# Nanobody variants against a HIRAN domain-containing protein

The target is a HIRAN domain-containing protein from Bacteroidota: MKRDYFLRFAIAGFSYYEGAIAFNKLKIGKKLKLKREPRNKYDKHAVALYRKGLKLGYIPRDKNRHLSLLLKNGGVKFDARVQKVNENEHPEIQVEVILYLLTPKKES

The starting nanobody, numbered sequentially along its chain: QLQLVESGGGLVQAGGSLRLSCTASGSTLLAGWFRQGPGKEREFVAVIIWSGGSAYYVDSVKGRFTISRDNAKNTLYLQMNSLKSEDTAVYYCAAAQTPESYLDYWGKGTRVTVSS

In silico complex, binder last:
């Protein structure tokens, strides 16, 4: 599988969930899990991020609509990875994520 | 078995426009365009959800490129305006037929060359 760059963002709300507990598991290159929250009362396009079952926060609201729709529709797979970790920064810029589309390696 | 055939590539001067087409042999759930420039890795350009036509673009083409589709013809389009030399690439159409697949079907590509 090939990783085609799709999106880069800092985790929103990192200080409000289990980020502190998960922090030593957030090394560059580690895989994160995306979960849609379609019943979220404040944003039907909310997409949460997890590491090893620990909730880290969300994809920023201004970046989540199309990704939420793609995840709902299916037909693509995404690969979310820790891109940057700055333990001395403000929580809203402390952990950056890179998101790739996964595509077949063998094109003609 | 889904077959995808691109057309519409060619030589065009910077600032010009070109429209690519991709005809599918059957229905699709999701379709998009990727490109590979000389000496570069393949990159994502645009994707459209077939139902409803919701589209997403890589930042470098926003405002210049428009992805669309025609349900009656099973055809995907890429309208490319304000072309730059950086847009020179082989453009590939890709599609998925089911929610469980992920862009498993690819065309052979159509070459776009943007001269200065």

All structures and binding effects here are model predictions, so experiments might show something different.

## Trial 1: L29Y

Binder Leu29, in the first binding loop (CDR1), rests against Asn73 on a target helix. With L29Y, the binder is expected to bind far less tightly. No reliable bound arrangement emerges, perhaps because tyrosine is too bulky here.

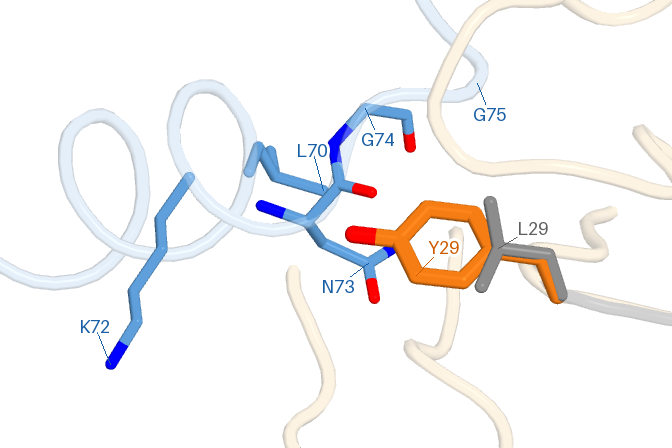
L29Y laid onto the earlier pose near target Asn73, with the old side chain gray, the new one orange and target residues blue. These views use one predicted model apiece and draw its polar contacts as dashes; the text goes by what most predictions agree on, which may be fewer bonds.

## Trial 2: P99S

Binder Pro99, in CDR3, shares a backbone hydrogen bond with target Gly75. With P99S, predicted binding holds about steady. Serine keeps the bond and touches target Gly74, while binder Tyr102 trades target Met1 for Gly75. A bond between backbones probably has little need of proline. The starting design remains the running best.

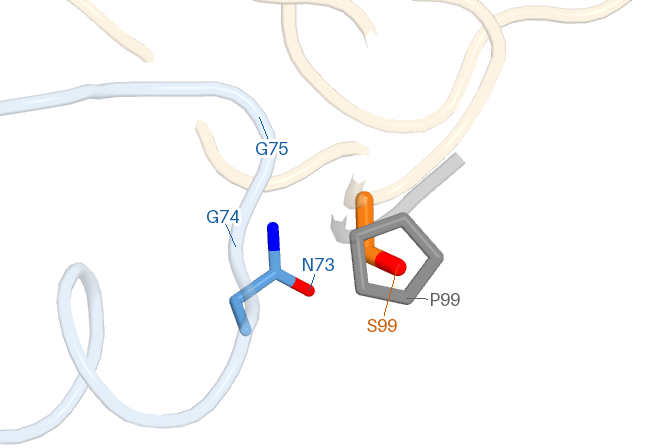
P99S beside target Asn73, Gly74 and Gly75.

## Trial 3: L29F

L29F puts phenylalanine where the binder's leucine meets target Asn73. Predicted affinity falls sharply, and the binder's placement becomes uncertain. Phenylalanine lacks tyrosine's hydroxyl, so their shared large ring is the likelier problem.

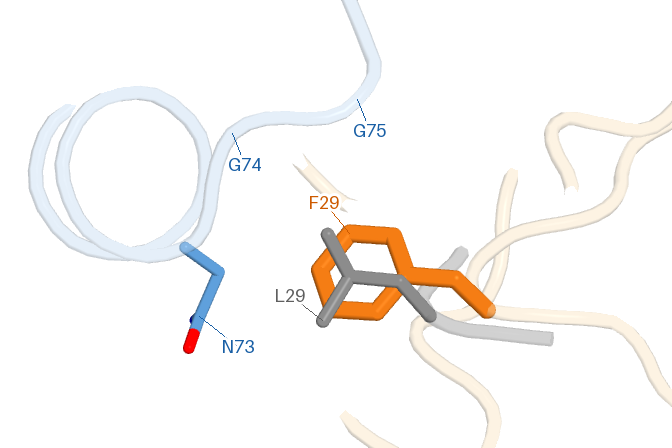
L29F beside target Asn73, Gly74 and Gly75.

## Trial 4: I49T and D104S

Binder Ile49, in CDR2, lies against the target helix at Leu69, Leu70 and Asn73, while binder Asp104 grazes target Pro104. The computed effect of I49T with D104S is a large decrease in binding. No dependable complex results. Polar threonine may suit the leucines poorly, though either change could be responsible.

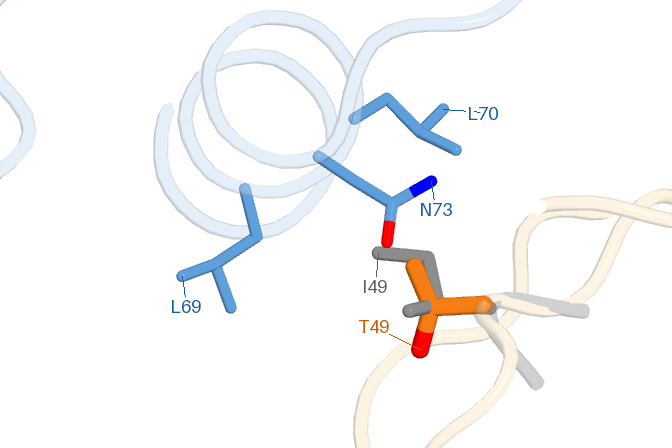
I49T beside target Leu69, Leu70 and Asn73.

## Trial 5: L30K

Binder Leu30, in CDR1, covers Gly75 and Val76 in a target loop. Adding L30K should make binding much weaker. The variant finds no convincing fit, plausibly because burying lysine's charge against this nonpolar patch is costly.

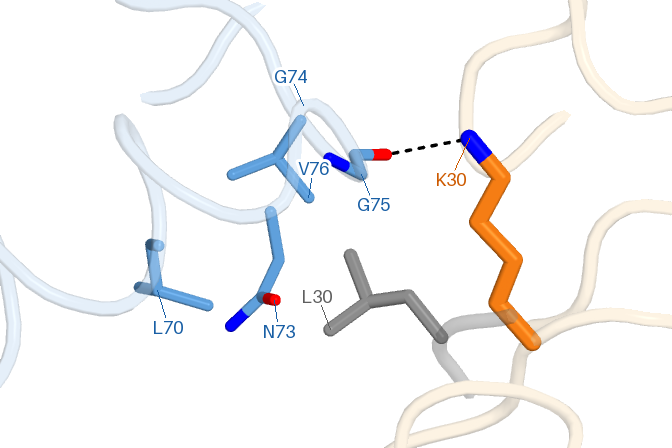
L30K near target Leu70, Gly75 and Val76.

## Trial 6: A96K

Binder Ala96, early in CDR3, sits against target Gly75. With A96K, the binder is expected to hold on far less tightly. Its position is unresolved, but alanine's close approach to the target backbone probably leaves little room for lysine.

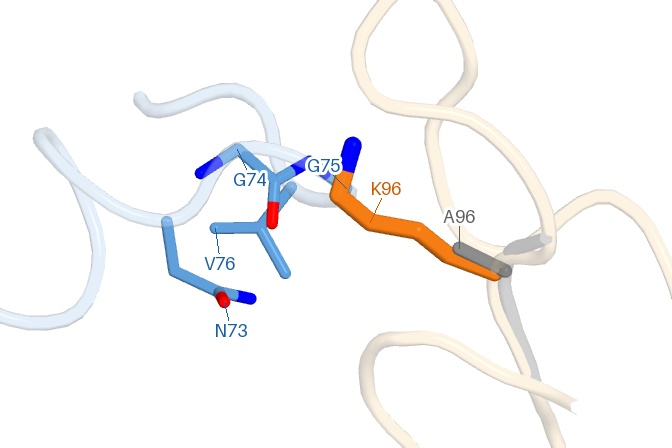
A96K laid onto the earlier pose, near target Gly75 and Val76.

## Trial 7: A96K and Y102F

A96K, facing target Gly75, now comes with Y102F, which alters a CDR3 tyrosine touching target Met1, Val76 and Lys77. Predicted binding weakens relative to the running best. The binder docks differently: its Lys96 hydrogen-bonds to the backbone of target Phe6, and its Phe102 meets target Leu7 and Lys63. The loss is smaller than with A96K alone, but the shift suggests that lysine still does not fit the original site.

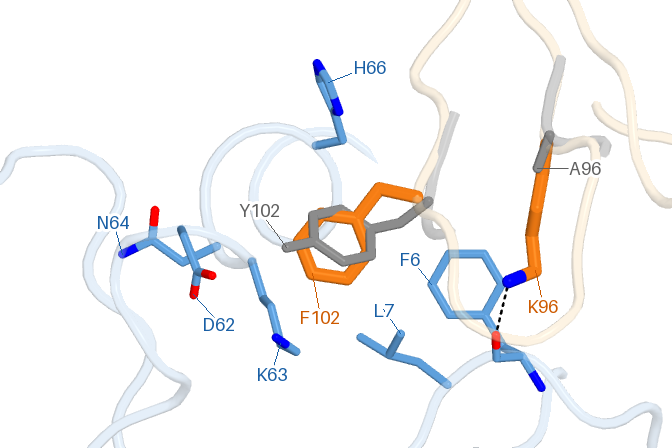
A96K and Y102F near target Phe6, Leu7 and Lys63, with the old binder laid onto the new pose.

## Trial 8: I49L

I49L moves a branch in the binder side chain that contacts target Leu69, Leu70 and Asn73. Modelled affinity falls. Leucine reaches the same residues, so the contacts do not explain the loss; isoleucine's shape may simply match the helix better.

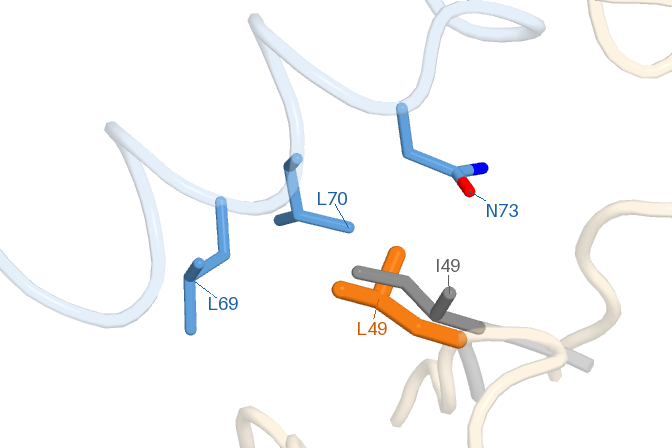
I49L beside target Leu69, Leu70 and Asn73.

## Trial 9: I49L and S101Y

I49L, facing the target helix, is paired with S101Y, at a CDR3 serine that only brushes target Gly75 and Val76. The prediction is a large decrease in binding, with no trustworthy placement. This exceeds the loss from I49L alone, suggesting that tyrosine adds a penalty, perhaps through crowding.

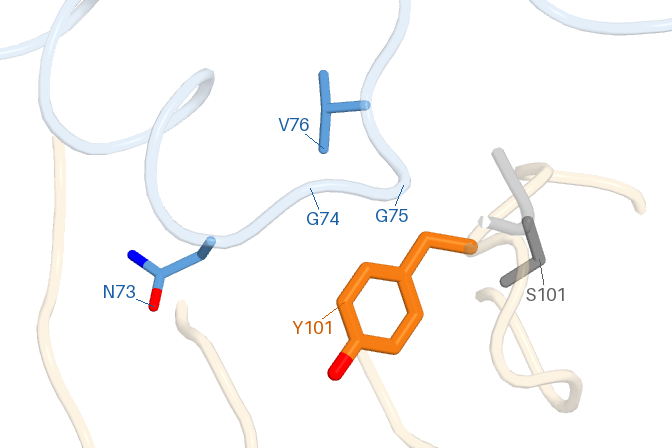
S101Y near target Gly75 and Val76.

## Trial 10: L29H

L29H replaces the binder leucine against target Asn73 with histidine. This should make binding weaker. Histidine hydrogen-bonds to the backbone of target Asn73 and Gly74, but binder Leu30 loses target Gly75, and binder Arg42 loses backbone-mediated bonds to target Lys2 and Pro104. This smaller ring seems easier to accommodate than tyrosine or phenylalanine, yet its new bonds apparently fail to repay losses elsewhere.

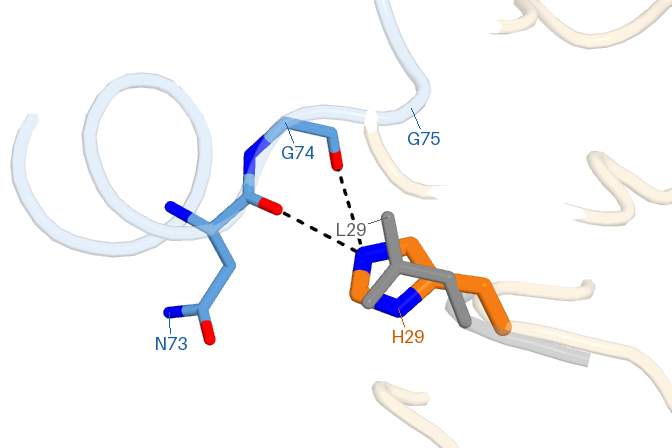
L29H beside target Asn73, Gly74 and Gly75.

## Trial 11: S54R

Binder Ser54, in CDR2, lightly touches target Arg65, His66 and Leu69. With S54R, much looser binding is expected. No clear docking emerges; a long, positive side chain could crowd the helix or repel target Arg65.

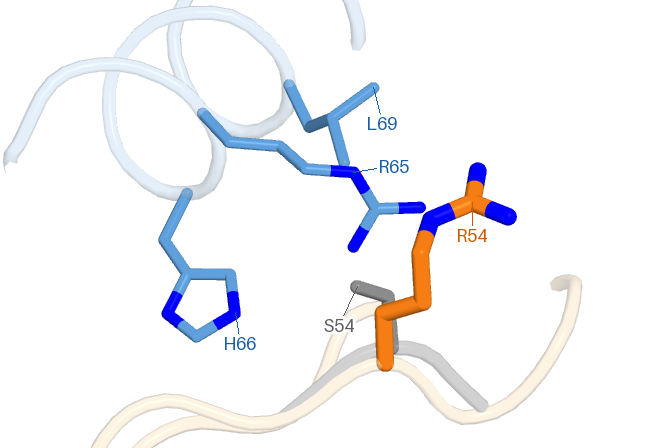
S54R near target Arg65, His66 and Leu69.

## Trial 12: S54N and P99H

S54N alters the same binder serine near target His66, and P99H replaces the proline whose backbone bonds to target Gly75. Computed binding weakens greatly, leaving the new contacts uncertain. Both replacements add bulk, but neither is tested alone.

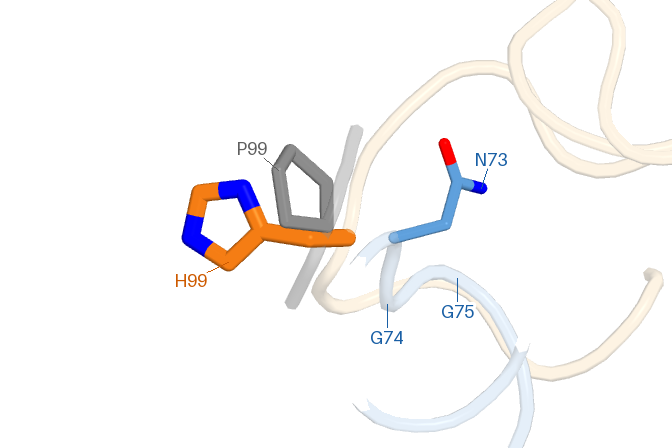
P99H beside target Asn73, Gly74 and Gly75.

## Trial 13: Y56N

Binder Tyr56, at the edge of CDR2, leans on target Phe6 and His66 and hydrogen-bonds to the Phe6 backbone. With Y56N, predicted affinity rises greatly, and this variant becomes the running best.

Asparagine touches both residues but gives up that bond. Binder Ser54 gains a hydrogen bond to target His66 and binder Leu30 reaches target Leu70, while binder Tyr102 leaves target Met1. The smaller side chain may let the binder settle more comfortably against the helix.

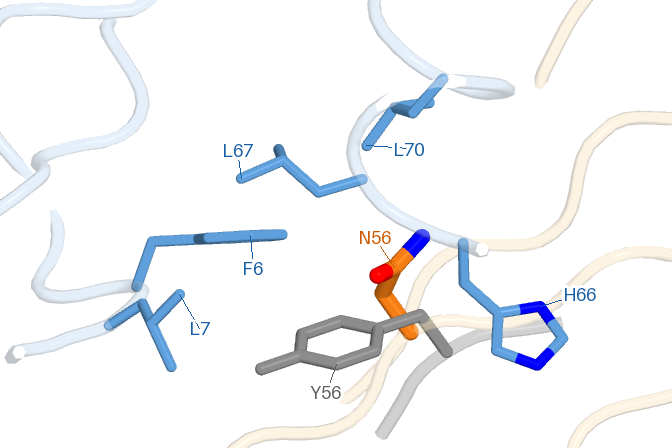
Y56N near target Phe6, His66 and Leu67.

## Trial 14: I49S

With Y56N carried forward, I49S shortens the binder side chain lying on target Leu69, Leu70 and Asn73. The modelled result is a steep decrease in binding, without a credible bound position. Small, polar serine probably cannot cover the leucines, consistent with the other signs that isoleucine fits here.

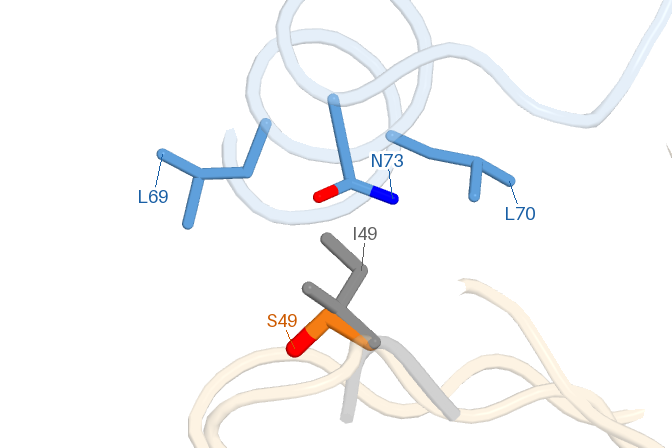
I49S laid onto the earlier pose, beside target Leu69, Leu70 and Asn73.

## Trial 15: S101F and L103T

In the binder's CDR3, Ser101 skims target Gly75 and Leu103 presses against target Val76. Adding S101F and L103T should make binding far weaker. The complex is poorly defined, and added bulk at 101, lost hydrophobic contact at 103, or both could be the cause.

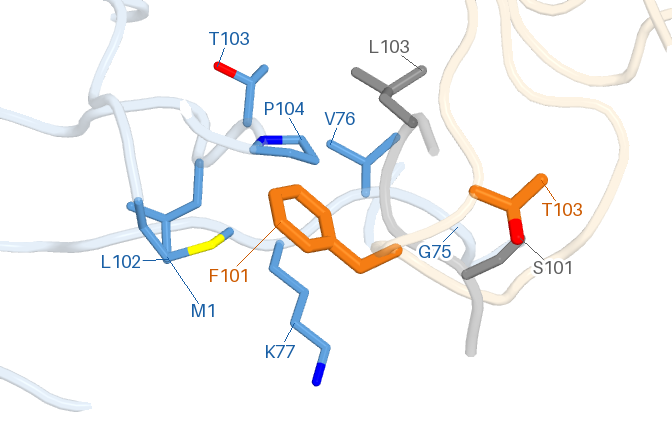
S101F and L103T near target Gly75, Val76 and Lys77.

## Trial 16: L30V and G52D

Binder Leu30 now touches target Leu70, Gly75 and Val76, whereas binder Gly52, in CDR2, has no lasting target contact. With L30V and G52D, predicted binding improves, and both join Y56N in the running best.

Valine keeps target Gly75 and Val76 but loses Leu70, and the aspartate finds no consistent partner. These contacts do not explain the gain, and neither change can be credited alone.

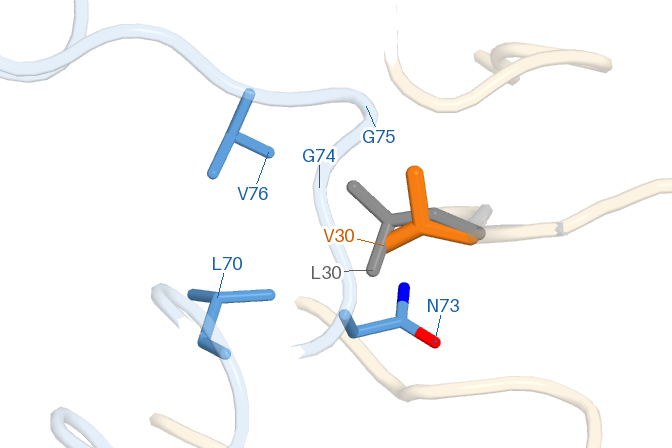
L30V near target Leu70, Gly75 and Val76.

## Trial 17: A55R

Binder Ala55, in CDR2, makes glancing contact with target His66. With A55R, the binder is expected to bind less tightly, so the change is not kept. Arg55 bonds through its backbone to His66 and binder Val47 meets target Leu70, but binder Asn56 loses a hydrogen bond it makes to the His66 backbone in the running best. That exchange may cost more than it returns.

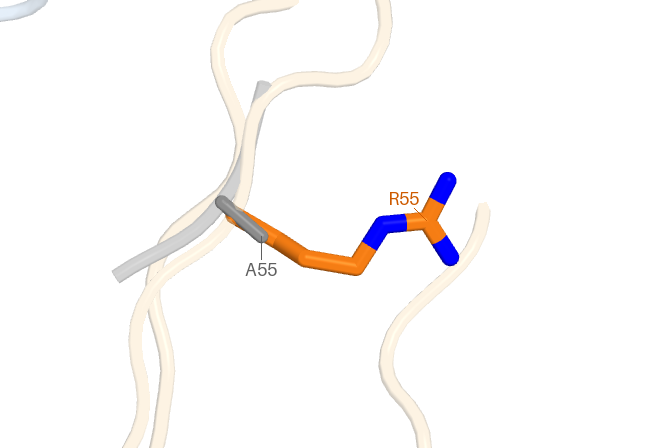
A55R, with no target residue close enough to be drawn.

## The resulting design

The overall best comes from trial 16. It carries L30V, G52D and Y56N, has a confidently modelled interface, and is predicted to bind far better than the start.

Its sequence: QLQLVESGGGLVQAGGSLRLSCTASGSTLVAGWFRQGPGKEREFVAVIIWSDGSANYVDSVKGRFTISRDNAKNTLYLQMNSLKSEDTAVYYCAAAQTPESYLDYWGKGTRVTVSS

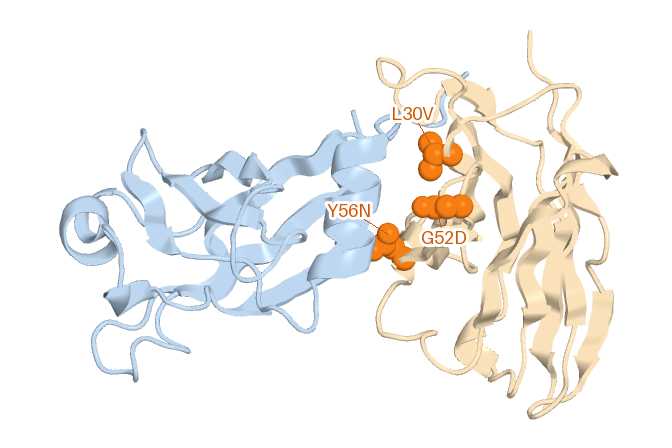
The final complex, with the target pale blue, the binder pale orange and the L30V, G52D and Y56N side chains as orange spheres.

## What this target wants from a binder

Along the target's helix and loop from Leu69 to Val76, the predictions favor aliphatic binder residues: leucine at 29, isoleucine at 49, alanine at 96, and leucine or valine at 30, the valine tested only alongside Asp52. Near target Phe6 and His66, they favor compact polar groups, with asparagine strongly preferred to tyrosine at binder position 56 and serine retained at 54.

The binder's backbone at 99 and 103 holds target Gly75, with proline or serine acceptable at 99. Binder Phe34, Arg42, Phe44 and Trp106 engage the target's strands, though no trial tests alternatives.

The predictions disfavor rings at binder position 29, lysine at 30 or 96, leucine or serine at 49, arginine at 54 or 55, and probably large aromatics at 101. Overall, they appear to reward a comfortable fit across the interface more than any single added hydrogen bond.